# Designing against a greasy groove with an acidic edge: a minibinder for an NTF2 family protein

A glutamate sits at the edge of this target's binding site, right beside a phenylalanine and a valine. Any binder that lands here must deal with a negative charge and a greasy surface in almost the same spot. The target is a nuclear transport factor 2 family protein from Pseudomonadaceae, and the binder is a small helical protein of 84 residues.

All the structures and binding outcomes below come from computation; none has been measured in the laboratory.

Target sequence: MASDTDGDYNNGSTLLPEQHMDTLLQHQQINDLLIRYGCALDERDWTGLGQVFTEQARVDYGSLGIFEGRDAVVAVAREFIESCGATQHLIGNVRIETDADNPDSARTRCYVQATHASRQPDQSGLMTLWGEYRDQLVRQGDGWAITARSLVIQHIHGDIGVALKGAGH

Starting binder sequence: MDLRELFDELEALYEEASEKYPLSDSLVRSYEELKEKFRDIEEGGSDDPEEYRGVKKQVRIMRMFLENEIKEGELEEEEEEEEE

The glutamate is the target's E79, with V76 and F80 as its neighbours. The rest of the site is largely nonpolar, with F67, M127, I156, I160, A163 and L164, while S63, H155 and exposed backbone offer hydrogen bonds. The starting binder covers it with helices 2 and 3. Its K57 forms a salt bridge with E79, F65 sits among the nonpolar residues, and N68 and K71 hydrogen-bond to target backbone.

Each variant is compared with the baseline, the best design so far. An edit joins the baseline only if the variant is predicted to be better.

## S30Y

Problem: Residue 30 is on the binder's helix 2. What's the verdict on S30Y?

Solution: Favourable: predicted binding improves, and Y30 joins the baseline. The small S30 makes only slight contact with the target's I160, G161 and L164. Y30 lies firmly against all three and also reaches K165. A likely reason is size: a large aromatic ring covers more nonpolar surface than serine can. The gain comes even though the model loses the hydrogen bond from S26 to D159 and the salt bridge from K57 to E79.

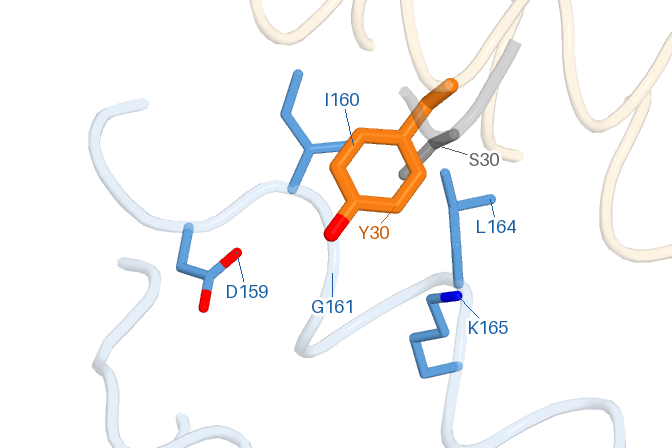
Close-up of S30Y, with the old side chain in gray, the new one in orange and target residues D159, I160, G161, L164 and K165 in blue. Throughout, dashed lines are the polar contacts of just the one model drawn; a bond that most other predictions lack is treated as absent in the text.

## E33D, K71Y and E72F

Problem: E33 is on helix 2, and K71 and E72 are neighbours on helix 3. What happens to binding if we go with E33D, K71Y and E72F together?

Solution: It gets much weaker, by prediction, so the baseline stands. K71 had hydrogen-bonded to the backbone of the target's I153, and Y71 makes no lasting contact. E72 had hydrogen-bonded to H155, and F72 keeps only the packing against it. Residue 33 touches nothing in either version. Lost polar contacts at 71 and 72 may explain the drop, but the three edits can't be separated.

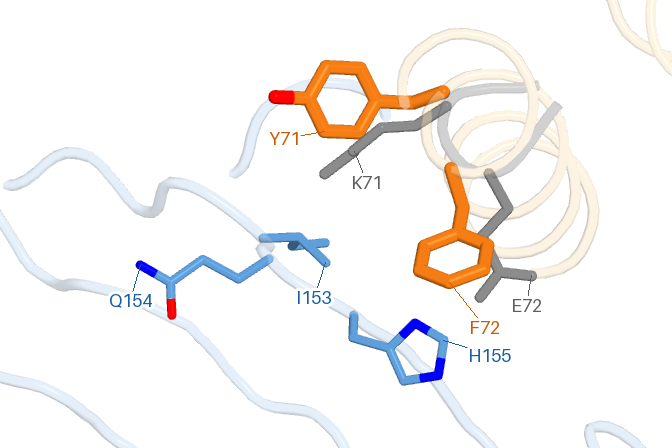
Close-up of K71Y and E72F, with target residues I153, Q154 and H155.

## K57M

Problem: K57 is on helix 3, facing the acidic edge of the site. Does K57M confer improved recognition of the target?

Solution: Yes, recognition is predicted to improve, and M57 enters the baseline. K57 hydrogen-bonds to the backbone of the target's E79 and rests against E79 and A167. M57 gives up the charge and the hydrogen bond, but nestles against V76, E79 and F80. The probable reason is polarity: a nonpolar side chain suits V76 and F80 better than a charged one. The binder's R53, also next to E79, still supplies a positive charge there.

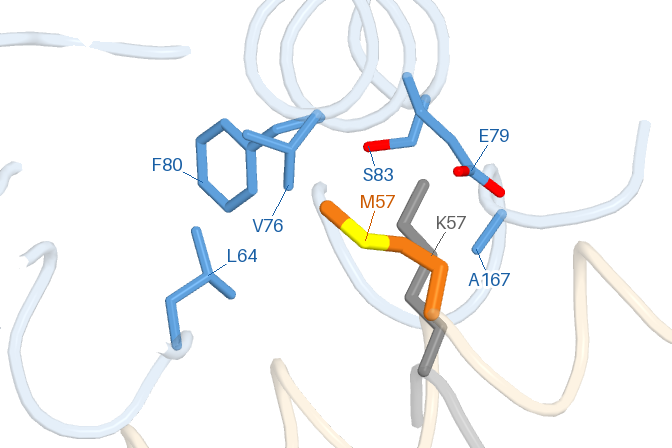
Close-up of K57M, with target residues L64, V76, E79, F80, S83 and A167.

## R53Y, M57F and E67K

Problem: All three residues are on helix 3. Tighter or looser binding after R53Y, M57F and E67K?

Solution: Looser, and by a wide margin in the prediction; the baseline is kept. R53 forms a salt bridge with the target's E79, while Y53 has no settled contact. F57 still covers E79 and F80, adding L64 and A167 but losing V76. K67 keeps the hydrogen bond to S63. Losing the positive charge opposite E79 is a plausible cost, though the combination doesn't prove it.

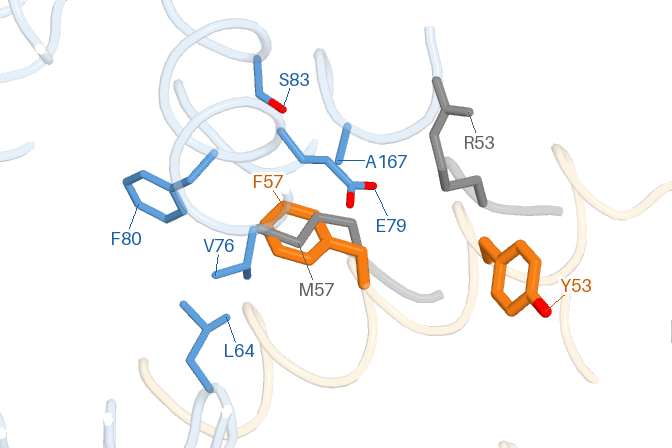
Close-up of R53Y and M57F, with target residues L64, V76, E79, F80, S83 and A167.

## R60K, R63E and F65E

Problem: These edits fall along the middle of helix 3. Is the combination of R60K, R63E and F65E likely to strengthen binding?

Solution: No, it probably weakens it severely, and the baseline is unchanged. The model can't place this variant on the target with any confidence, so there are no new contacts to read. In the baseline, F65 is surrounded by the target's M127, I156, I160, A163 and L164. Putting a charged glutamate among those nonpolar residues is a likely problem, but the other two edits may contribute.

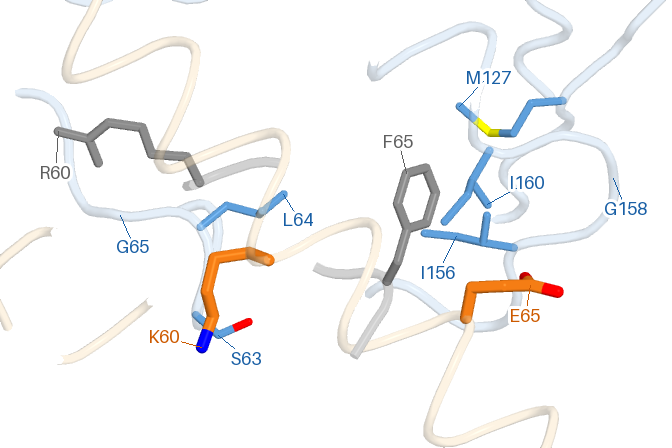
Close-up of R60K and F65E, with target residues S63, L64, G65, M127, I156, G158 and I160.

## R60G

Problem: Here residue 60 on helix 3 is edited alone. Evaluate R60G: better binder, worse binder, or equivalent?

Solution: Worse binder, according to the prediction, so R60 stays. The arginine hydrogen-bonds to the backbone of the target's L64 and packs against that residue too. G60 only grazes S63 and L64. With a single edit, the loss can be tied to this position, and the simplest inference is that glycine has no side chain to make either contact.

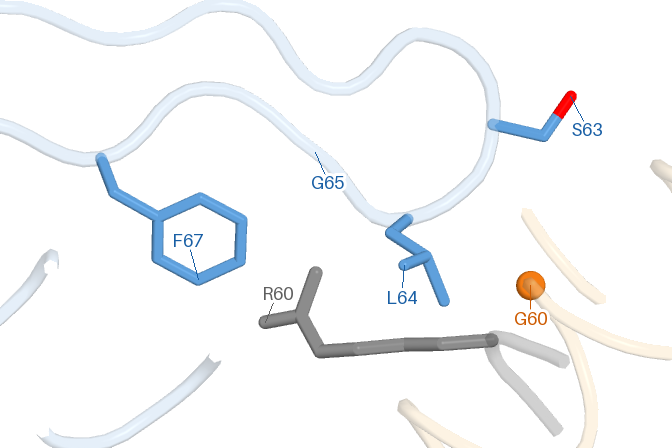
Close-up of R60G, with target residues S63, L64, G65 and F67.

## E67K

Problem: E67 is on helix 3, near the target's S63. What's the verdict on E67K by itself?

Solution: Unfavourable, with weaker predicted binding, and the baseline keeps E67. The glutamate hydrogen-bonds to S63; the lysine merely leans against it. That lost polar contact is a reasonable explanation. Nearby, M62 and F65 also lose their packing on the target's L164, while Q58 gains some there.

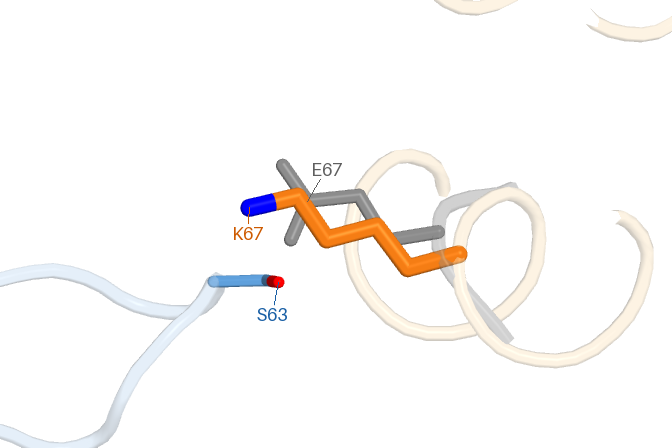
Close-up of E67K, with target residue S63.

## R53K

Problem: R53 is on helix 3 beside the target's E79. What happens to binding if we go with R53K?

Solution: Nothing much; it's predicted to be roughly unchanged, and the baseline keeps R53. The arginine's salt bridge with E79 is absent from the new model, but K53 still rests against that glutamate. The result probably reflects similar chemistry, since both side chains are long and positively charged.

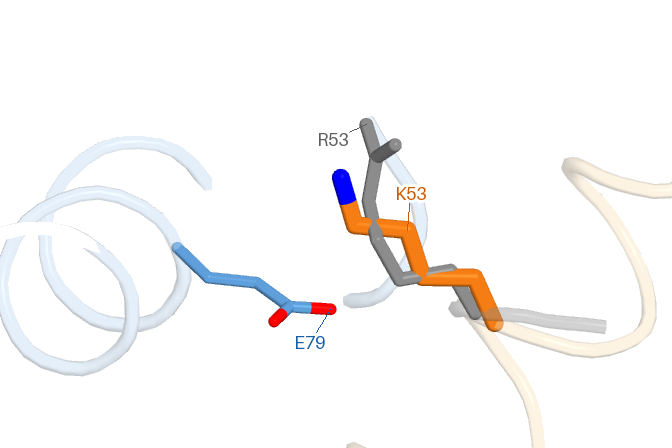
Close-up of R53K, with target residue E79.

## Y30W, M57E and F65W

Problem: One edit is on helix 2 and two are on helix 3. Do Y30W, M57E and F65W confer improved recognition of the target?

Solution: No, recognition is predicted to worsen badly, and the baseline holds. E57 puts a negative charge close to the target's E79 and gives up the contacts with V76 and F80. W30 loses I160 and K165, and W65 loses A163 and L164 while picking up G158. Repulsion between the two glutamates is a likely contributor, but the variant can't say how much each edit costs.

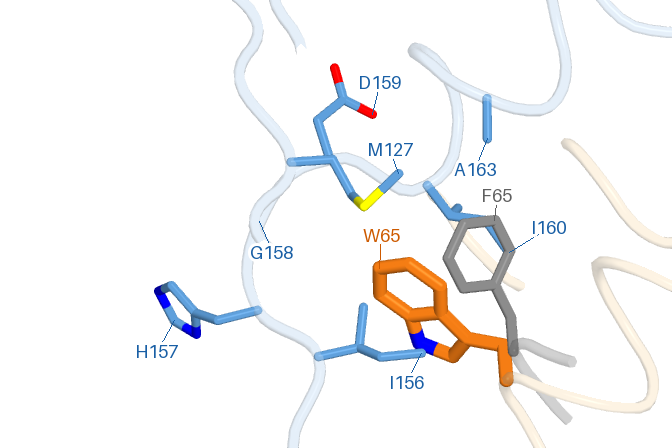
Close-up of F65W, with target residues M127, I156, H157, G158, D159, I160 and A163.

## S26Q, D47T and K71R

Problem: S26 is on helix 2, D47 in a loop and K71 on helix 3. Tighter or looser binding after S26Q, D47T and K71R?

Solution: Tighter, in the prediction, and all three edits move into the baseline. S26 has only a faint contact with the target's I160. Q26 packs against I160 and hydrogen-bonds to the backbone of G158 and I160. R71 exchanges K71's hydrogen bonds to the backbone of I153 and Q154 for packing on I153. Residue 47 touches nothing before or after. Glutamine's longer polar side chain may well be what helps, but no single edit can be credited.

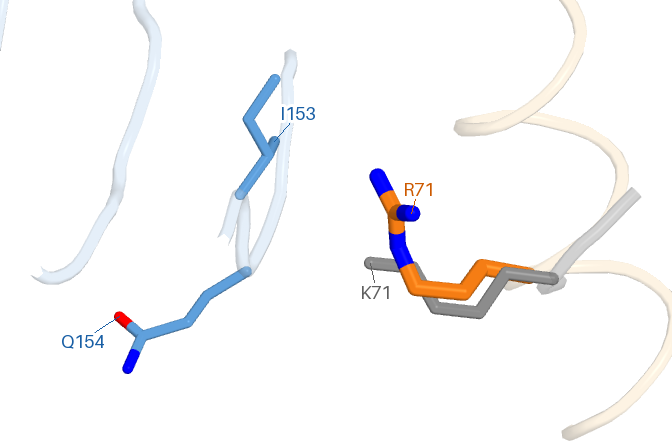
Close-up of K71R, with target residues I153 and Q154.

## E50A

Problem: E50 is on helix 3, away from the modelled contacts. Is E50A likely to strengthen binding?

Solution: No, it's probably neutral, and E50 remains in the baseline. Neither the glutamate nor the alanine has a lasting contact with the target. With nothing made or lost at the interface, little change is what one would expect.

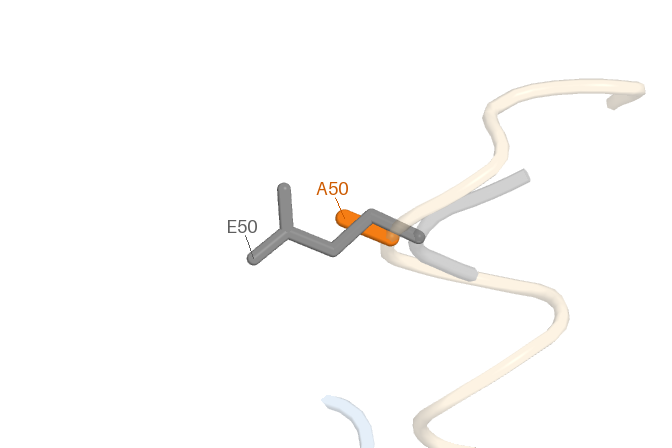
Close-up of E50A, where no target residue is close enough to be drawn.

## Q26S, Y30W and R71S

Problem: Two edits are on helix 2 and one on helix 3. Evaluate Q26S, Y30W and R71S: better binder, worse binder, or equivalent?

Solution: Worse binder, by prediction, so the baseline stays put. S26 loses the hydrogen bonds to the backbone of the target's G158 and I160, and S71 no longer reaches I153. W30 keeps all of Y30's contacts: I160, G161, L164 and K165. The two short serines probably reach too little of the target, though the share due to each edit is unknown.

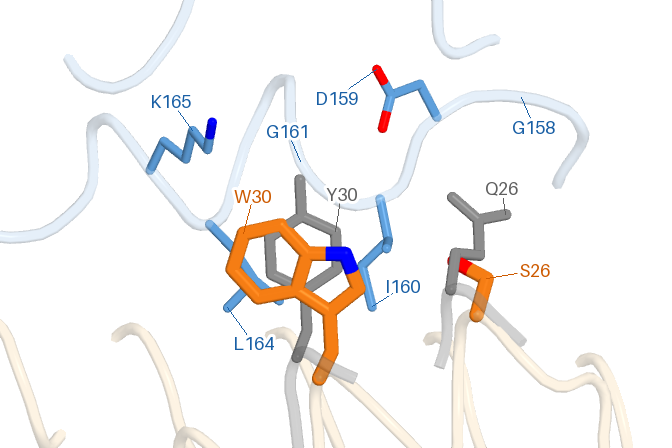
Close-up of Q26S and Y30W, with target residues G158, D159, I160, G161, L164 and K165.

## G54K

Problem: G54 is near the start of helix 3. What's the verdict on G54K?

Solution: Neutral. Predicted binding is about the same, and the baseline keeps G54. The glycine has only light contact with the target's E79, A167 and G168, while K54 settles on G168. The contacts don't show why this added packing brings no gain.

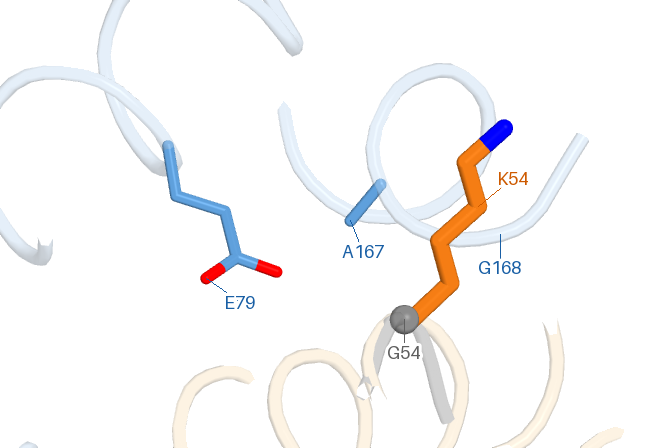
Close-up of G54K, with target residues E79, A167 and G168.

## N68G

Problem: N68 is on helix 3, close to the target's I156. What happens to binding if we go with N68G?

Solution: It gets weaker, by prediction, and N68 is retained. The asparagine packs on I156 and hydrogen-bonds to its backbone; G68 does neither. As this is the only edit, the position clearly matters in the model. The likely reason is that glycine lacks the polar side chain needed for that hydrogen bond.

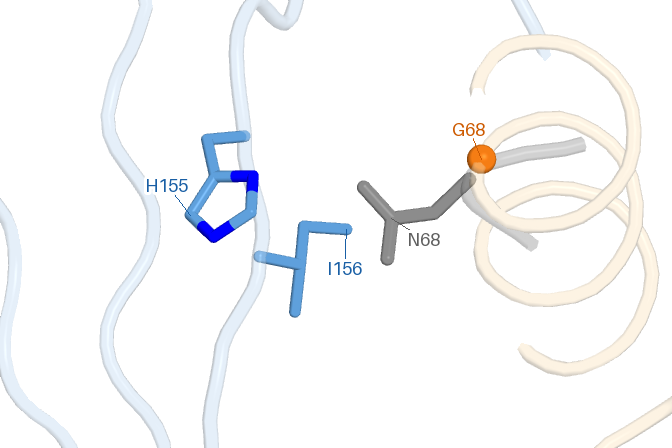
Close-up of N68G, with target residues H155 and I156.

## Q58E

Problem: Q58 is on helix 3, near the target's L164 and A167. Does Q58E confer improved recognition of the target?

Solution: No; recognition is predicted to be unaffected, and the baseline keeps Q58. The glutamine hydrogen-bonds to the backbone of L164 and A167 and packs on A167. E58 keeps only the packing. The contacts alone don't explain why losing those hydrogen bonds costs so little.

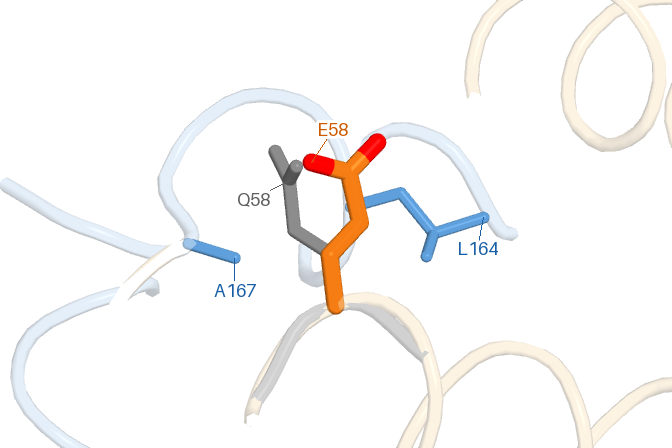
Close-up of Q58E, with target residues L164 and A167.

## Y21F, M57F and Q58K

Problem: Y21 is in a loop, while M57 and Q58 are on helix 3. Tighter or looser binding after Y21F, M57F and Q58K?

Solution: Neither, really; the prediction is about equal, and the baseline remains. Residue 21 has no lasting contact in either form. F57 trades the target's V76 for A167 while holding E79 and F80. K58 keeps the hydrogen bond to the backbone of L164 and the packing on A167. One nonpolar side chain replacing another at 57 may account for the small effect, but offsetting changes can't be excluded.

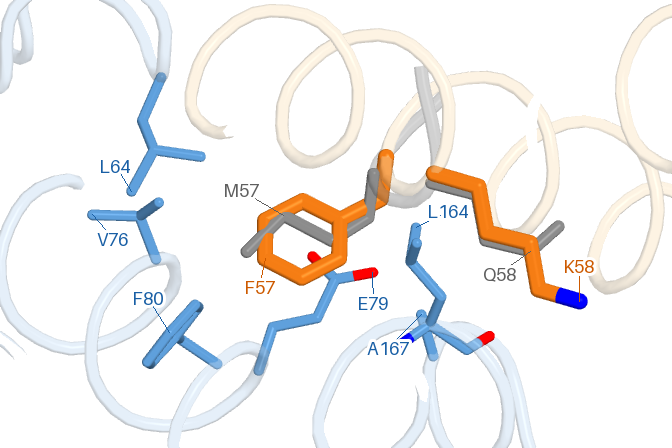
Close-up of M57F and Q58K, with target residues L64, V76, E79, F80, L164 and A167.

## The final design

The best design is the baseline that stood through the last variant: the starting binder with S26Q, S30Y, D47T, K57M and K71R. It is predicted to bind far better than the start.

Final binder sequence: MDLRELFDELEALYEEASEKYPLSDQLVRYYEELKEKFRDIEEGGSTDPEEYRGVKMQVRIMRMFLENEIREGELEEEEEEEEE

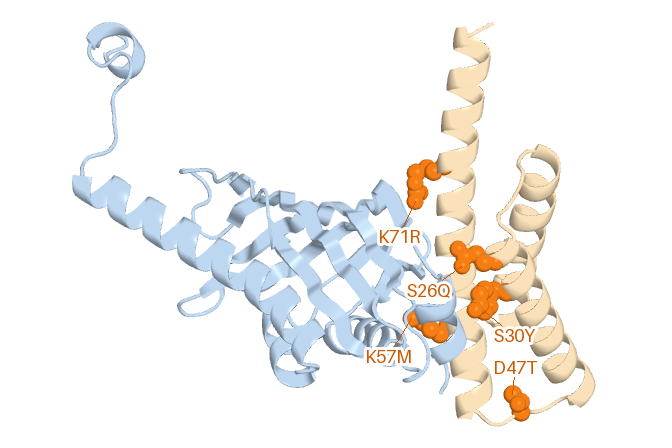
The whole final complex, with the target in pale blue, the binder in pale orange and the side chains that differ from the start as orange spheres.

## What this target wants from a binder

The predictions favor a nonpolar core with polar contacts around it. On helix 2, a large aromatic at 30 suits the surface around the target's I160 and L164; tyrosine has the direct support. Glutamine at 26 looks useful for reaching target backbone, though it was only tested alongside other edits.

On helix 3, position 57 favors a nonpolar side chain against V76 and F80. Methionine is the supported choice, phenylalanine is possible, and glutamate is best avoided beside E79. A positive charge at 53 is the safer option there. Phenylalanine at 65 is worth keeping, since glutamate and tryptophan appear only in variants predicted to be much weaker.

Keep R60, E67 and N68: single edits at each weaken predicted binding, and each residue makes a hydrogen bond to the target. At 71 and 72, polar side chains that reach I153 and H155 look preferable, but that evidence comes from combined edits. Positions 50, 54 and 58 tolerate the changes tried, so they offer freedom more than affinity.